Nanobody substitutions against the glyoxalase/bleomycin resistance protein/dioxygenase MCEE

The target, MCEE, or possibly one domain of it: MGAVDHVGIASESIESAMAFWEILGFVPLQTHVNDEQGVKIKMLESPGSPTRIELLEPLGPDTPVGRFISRRGAGIQQLAIRVENIEESIARLVESGVRMVDQRPANGTEGSRIAFVHPSSTGGVLVELVEHAD

The starting binder, a 121-residue nanobody (VHH): EVQLVESGGRLVRTGGSLRLSCAASGDIDRILFTGWFRQAPGKEREVVAEIEVFNGNTWHADFVKGRFTISRDNAKNTVYLQMNSLKPEDTAVYYCAAHIVLPSGDQAYHWGQGTQVTVSS

Here is the predicted structure of the unmutated complex.
Amino acid sequence: MGAVDHVGIASESIESAMAFWEILGFVPLQTHVNDEQGVKIKMLESPGSPTRIELLEPLGPDTPVGRFISRRGAGIQQLAIRVENIEESIARLVESGVRMVDQRPANGTEGSRIAFVHPSSTGGVLVELVEHAD
Amino acid sequence: EVQLVESGGRLVRTGGSLRLSCAASGDIDRILFTGWFRQAPGKEREVVAEIEVFNGNTWHADFVKGRFTISRDNAKNTVYLQMNSLKPEDTAVYYCAAHIVLPSGDQAYHWGQGTQVTVSS
């Protein structure tokens, strides 16, 4: 049984995007800069929702998020789906003919395990499966 | 790992044509887009064209205005840049670049070594 874990949203400016989410009761966590990816990241939480919002601001136009905005405009860049058992989920997807970016789970943040689904099987959406640590 | 090998850069005359190739190998399922960037001496690197692997959709910079066309041969995992009506200002090192998803979940560009294109008067 999958649930939406977080939604990654590309924006020209996190500062500009924050006002809307704060009105809806989302509160910011610490901002993180990932120089290798060329992105500034701010995770937002709401007390009433297990689903988080991940704001992504490019550090330059020729970074992955910068290119996303140039090609498609600001907007939802990826979805993360929480699963209870990532290995079982991958096996079920592969058995059903779903194309994976990752054939096996990899380590994510805070002990999580992750795997990406190939956009050819999702209608063009970059989907991340995530299994949280207990 | 993803590996990108460019070929095809050379000296051509103004008004001439040239086709660049970029062959991808390794973990190719990690590639979301493949494209071409260029860097002229003393200038910053700039995107020329990109193609989305999933659906073949393309993007071209305005400054190439129908002169350059990116395409992909799925069977060979090779992306091409057809360059027509070349001008001296097209002189640059052309880099193949792939937008990939790393195992960490981070997204990054992976770069080829570049191929020199020189357009003479």

Numbering runs sequentially along each chain, with no antibody scheme. The site on the target includes a basic helical stretch carrying R67, R71 and R72, with P64 nearby. It also takes in a largely nonpolar patch around F116, P119 and L126, and loops bearing E36, Q37, R99 and D102.

All structures and binding outcomes here are computed predictions, not measurements. Each round alters the baseline, meaning the best design so far.

Round 1. Does H99F, in the binder's CDR3, improve the fit with the target?

Prediction: Yes, binding improves, and H99F joins the baseline. Both rings rest against target P64, and the less polar phenylalanine may suit proline better. Elsewhere, binder I31 and V53 engage target H118, while contacts from binder F37, W59 and D106 drop away, so the benefit need not be local.

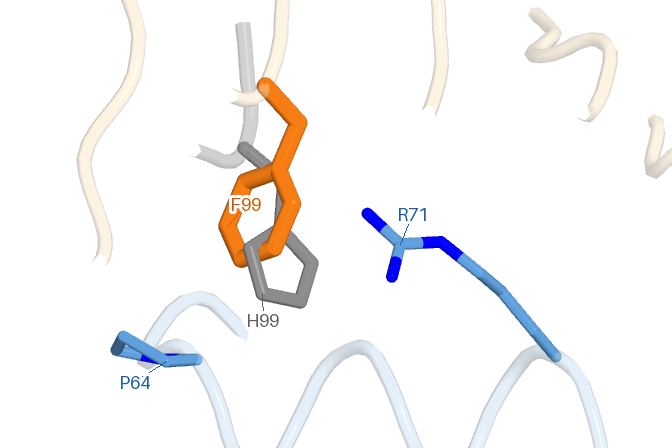
H99F near target P64 and R71, with the old side chain in gray, the new one in orange and target residues in blue. In every panel, a dashed line is a polar contact in that particular model; the description keeps to bonds found in a majority of the models.

Round 2. Briefly, what does G105M in CDR3 do to binding?

Prediction: It impairs it severely. Glycine only grazes target I114 and F116, whereas methionine presses against both. However, the contacts with target H118 disappear, and binder V101 parts from target L126. The added bulk may push neighboring residues out of place.

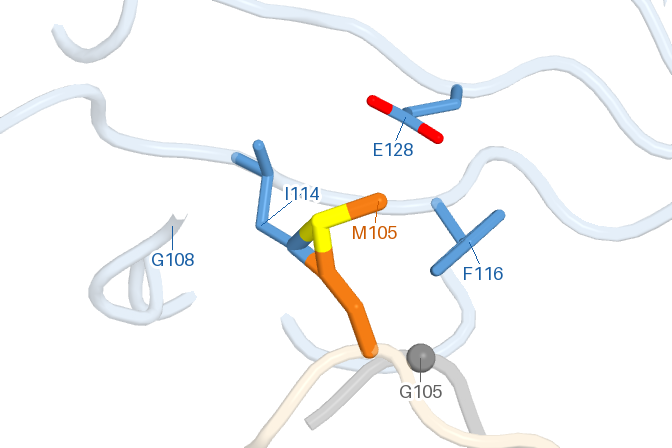
G105M beside target I114 and F116.

Round 3. Should the pair E50W in CDR2 and P103R in CDR3 be avoided?

Prediction: Yes, binding drops sharply. In the baseline, binder E50 forms salt bridges with target R67 and R71, and binder P103 brushes target D102, A106 and I114. The variant cannot be placed reliably on the target. Losing the salt bridges is a plausible cause, but either substitution could be responsible.

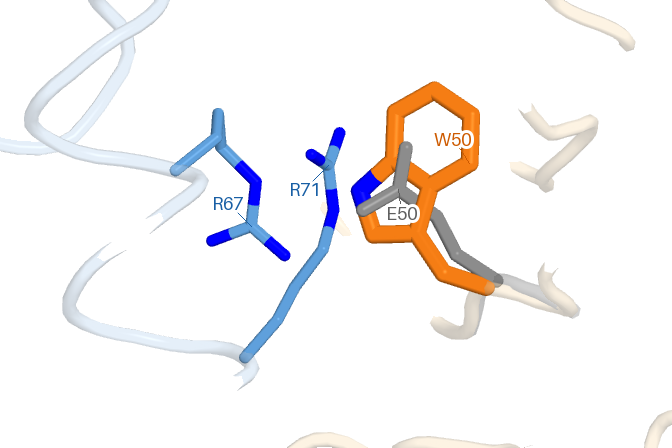
E50W, overlaid on the baseline's pose, with target R67 and R71.

Round 4. Does P103I in CDR3 make the interface more complementary?

Prediction: No, binding worsens greatly. Of proline's light contacts, isoleucine keeps only the one with target A106, and binder V101 loses target L126. Such small changes hardly explain the loss. Proline's rigid backbone may help hold the loop in shape.

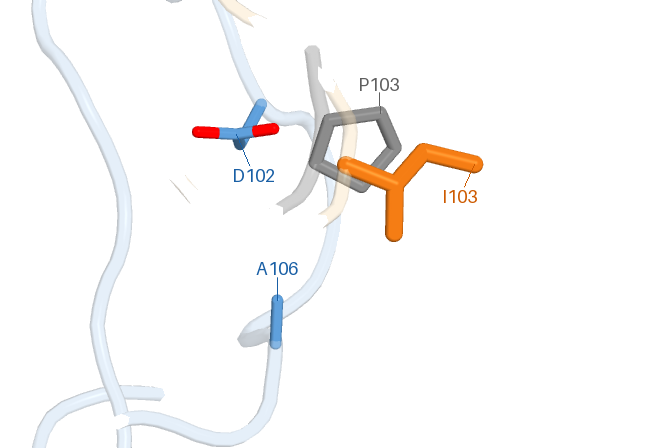
P103I near target D102 and A106.

Round 5. In short, how does D29N in CDR1 affect binding?

Prediction: It has little effect, and the baseline keeps D29. The salt bridge to target R99 becomes a hydrogen bond, suggesting that a neutral polar partner serves this arginine about as well as a charged one.

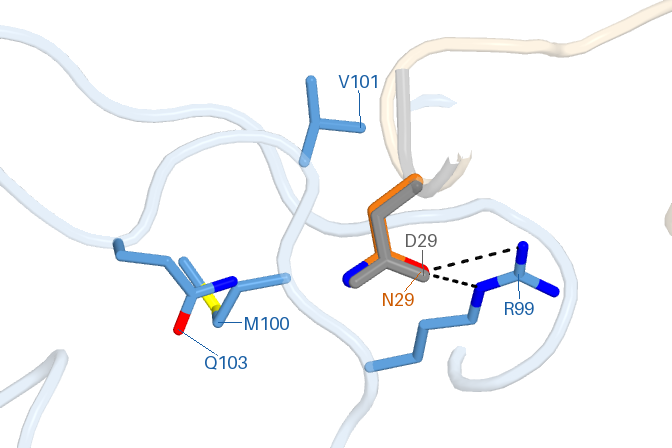
D29N with target R99 and its neighbors.

Round 6. Is R30G in CDR1 with E50R in CDR2 a combination to avoid?

Prediction: Yes, binding falls steeply, and no dependable bound structure emerges. Glycine removes the side chain that lies against target V101 and pairs with target D102. E50R puts a positive charge where glutamate pairs with target R67 and R71, probably turning attraction into repulsion. The two effects cannot be separated here.

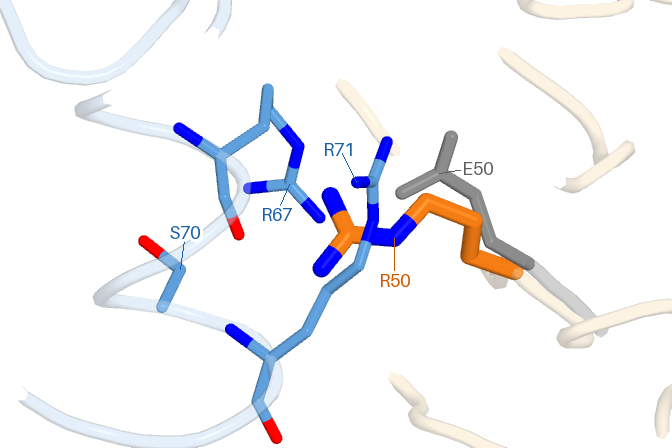
E50R, superimposed on the baseline's pose, with target R67, S70 and R71.

Round 7. Does L32V in CDR1 improve complementarity with the target?

Prediction: No, binding becomes much worse. Leucine nestles against target P119 and L126, while the valine variant's placement is uncertain. A shorter side chain that branches close to the backbone may fail to reach this nonpolar patch.

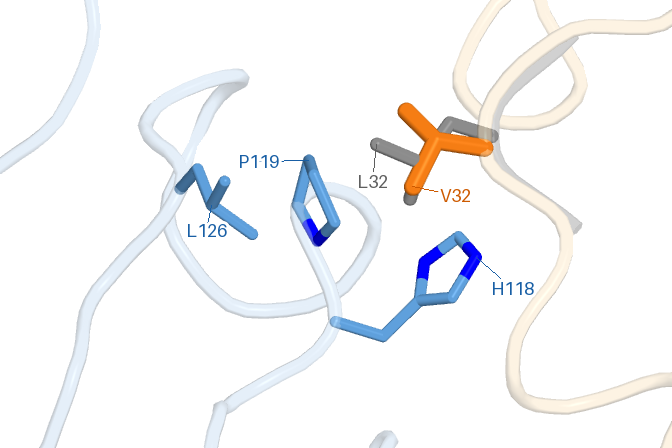
L32V with target H118, P119 and L126.

Round 8. Briefly, what does F99S in CDR3 mean for binding?

Prediction: It impairs it. Serine only skims target P64, which phenylalanine covers. Binder F37, W59 and Y109 pick up contacts, but the links to target H118 and a hydrogen bond to the backbone of target S70 are lost. A ring seems to suit the proline better than a small polar group does.

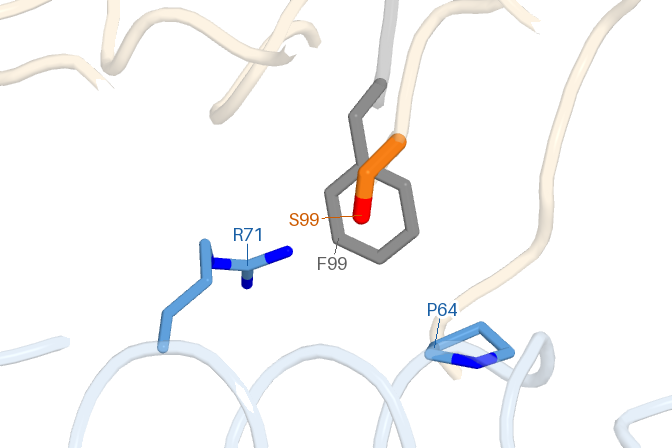
F99S near target P64 and R71.

Round 9. Should Y109D in CDR3 be avoided?

Prediction: Yes, binding drops heavily. Tyrosine lies along target R67 and hydrogen-bonds to target R71, whereas aspartate yields no trustworthy model of the complex. Although an acid looks a natural partner for arginines, the ring's reach and broad surface probably matter more here.

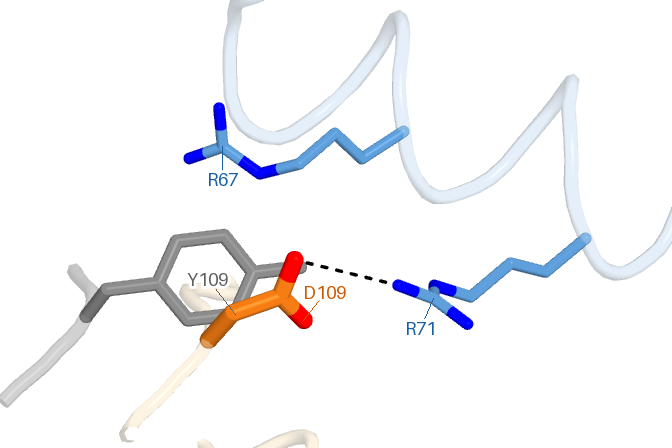
Y109D with target R67 and R71.

Round 10. Does F33V in CDR1 give a better match to the target?

Prediction: Yes, binding improves, and F33V joins H99F in the baseline. Valine keeps phenylalanine's contact with target R71. That arginine loses its hydrogen bond to binder Y109, but now lies against binder E50 and forms a salt bridge with binder E52. Binder L32 also reaches target H118. The smaller side chain may let the arginine settle among the glutamates.

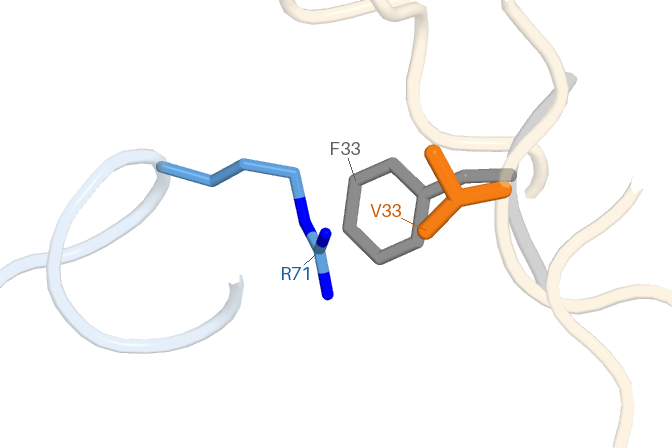
F33V beside target R71.

Round 11. What does D29N do to binding on this baseline?

Prediction: It has essentially no effect and is not carried forward. Once more, a hydrogen bond replaces the salt bridge to target R99, supporting the idea that this charge is dispensable.

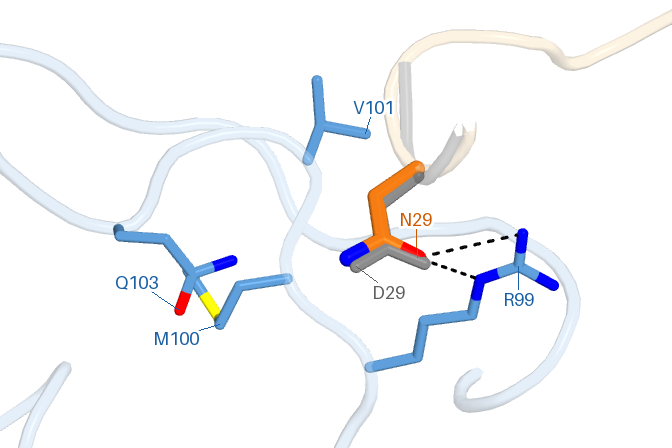
D29N with target R99, M100, V101 and Q103.

Round 12. Is I31H in CDR1 best avoided?

Prediction: Yes, binding declines sharply, and the variant has no reliable placement. Isoleucine hydrogen-bonds to target H118 through its backbone, which histidine could also do, so that contact does not explain the result. The isoleucine side chain may instead support the loop from within.

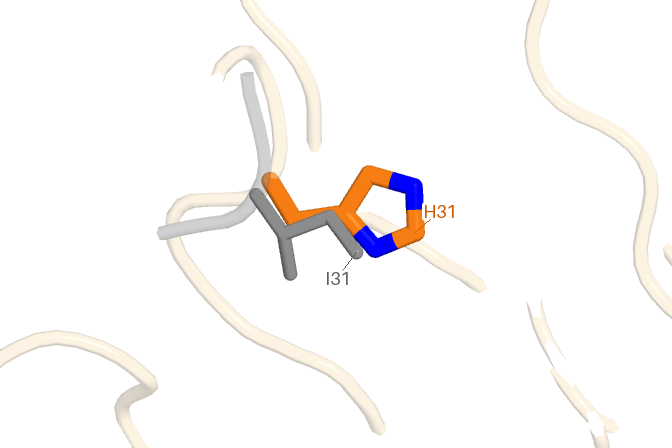
I31H, with no target residue close enough to be drawn.

Round 13. Do L32Y in CDR1 and V101T in CDR3 together improve the fit?

Prediction: No, binding worsens greatly, leaving the bound arrangement uncertain. In the baseline, binder L32 touches target H118, P119 and L126, and binder V101 sits against target F116 and L126. Tyrosine may crowd this patch and threonine may bury a hydroxyl in it, but neither can be blamed alone.

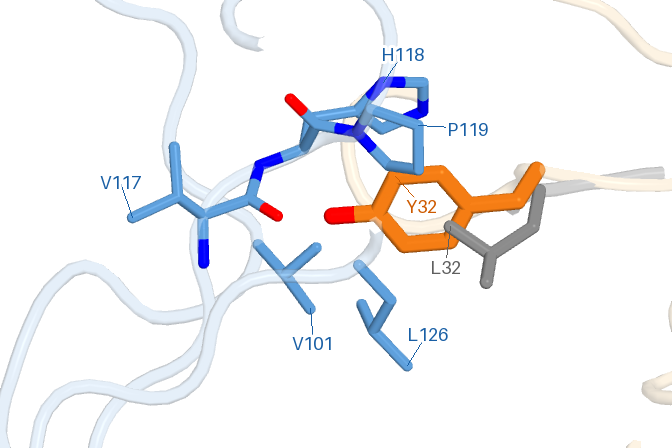
L32Y, laid onto the baseline's pose, with target H118, P119 and L126.

Round 14. Briefly, how does binding respond to R30N in CDR1?

Prediction: It suffers badly. Asparagine gives up arginine's salt bridge to target D102 and scarcely reaches target V101. Binder V53 also leaves target H118, though binder F37 gains target D62. Arginine's length and positive charge probably both count.

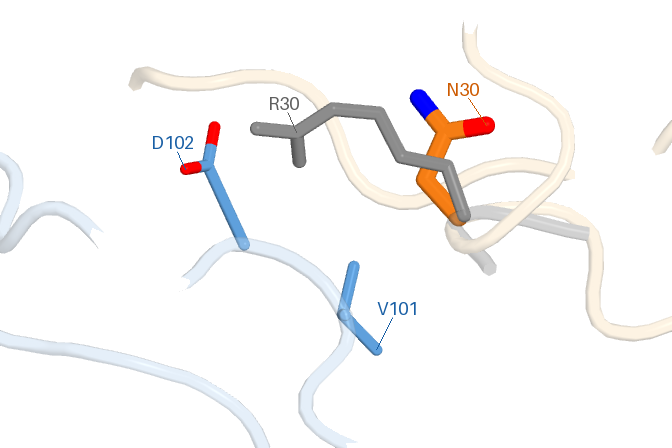
R30N near target V101 and D102.

Round 15. Should F99H together with A108L, both in CDR3, be avoided?

Prediction: No, the pair boosts binding and enters the baseline. Histidine rests on target P64 as phenylalanine does. Alanine has no stable target contact, whereas leucine reaches target E36 and Q37. Binder F37, E50 and E52 add contacts, while binder L32 leaves target H118 and binder W59 leaves target S70. Since round 1 favors phenylalanine over histidine, leucine's added surface is a plausible explanation, but no variant tests it alone.

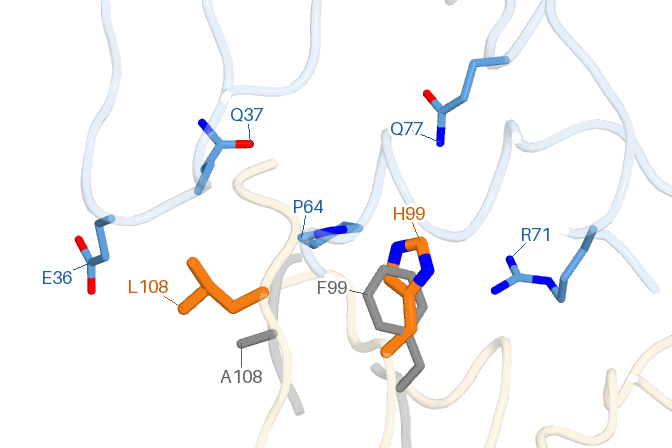
F99H and A108L with target E36, Q37 and P64.

The best design overall comes from round 15 and is predicted to bind far better than the start. With position 99 back to histidine, it differs from the start only by F33V and A108L, and its interface is modelled with confidence.

Its sequence: EVQLVESGGRLVRTGGSLRLSCAASGDIDRILVTGWFRQAPGKEREVVAEIEVFNGNTWHADFVKGRFTISRDNAKNTVYLQMNSLKPEDTAVYYCAAHIVLPSGDQLYHWGQGTQVTVSS

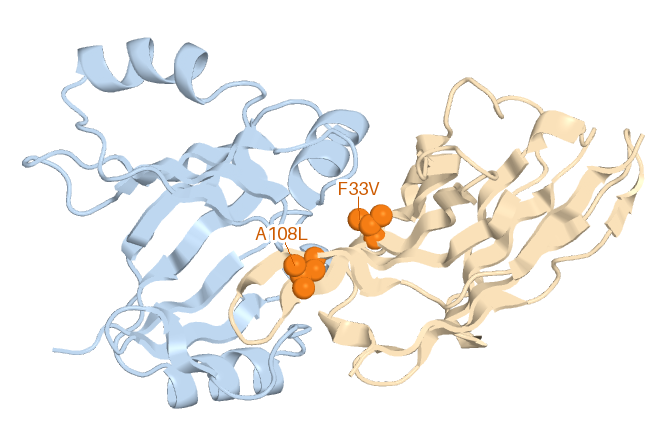
The whole final complex, with the target in pale blue, the binder in pale orange and the side chains changed by F33V and A108L as orange spheres.

What does this target want from a binder? Opposite target R67, R71 and R72, the predictions favor designs that keep the acidic E50 and E52 and the aromatic Y109, with a compact valine at binder position 33. The nonpolar patch is covered by binder L32, F54 and V101, with leucine strongly preferred to valine at 32. Binder R30 supplies the long, positive side chain that reaches target D102. The best predicted design also has a ring at binder position 99, against target P64, and a leucine at 108, against target E36 and Q37. Binder position 29 accepts aspartate or asparagine.

The predictions disfavor shortening binder R30, L32 or Y109, putting serine at 99, and both combinations that remove E50. They also favor leaving binder I31, P103 and G105 alone: these offer the target little side-chain contact but may shape the loops or leave them room to fit.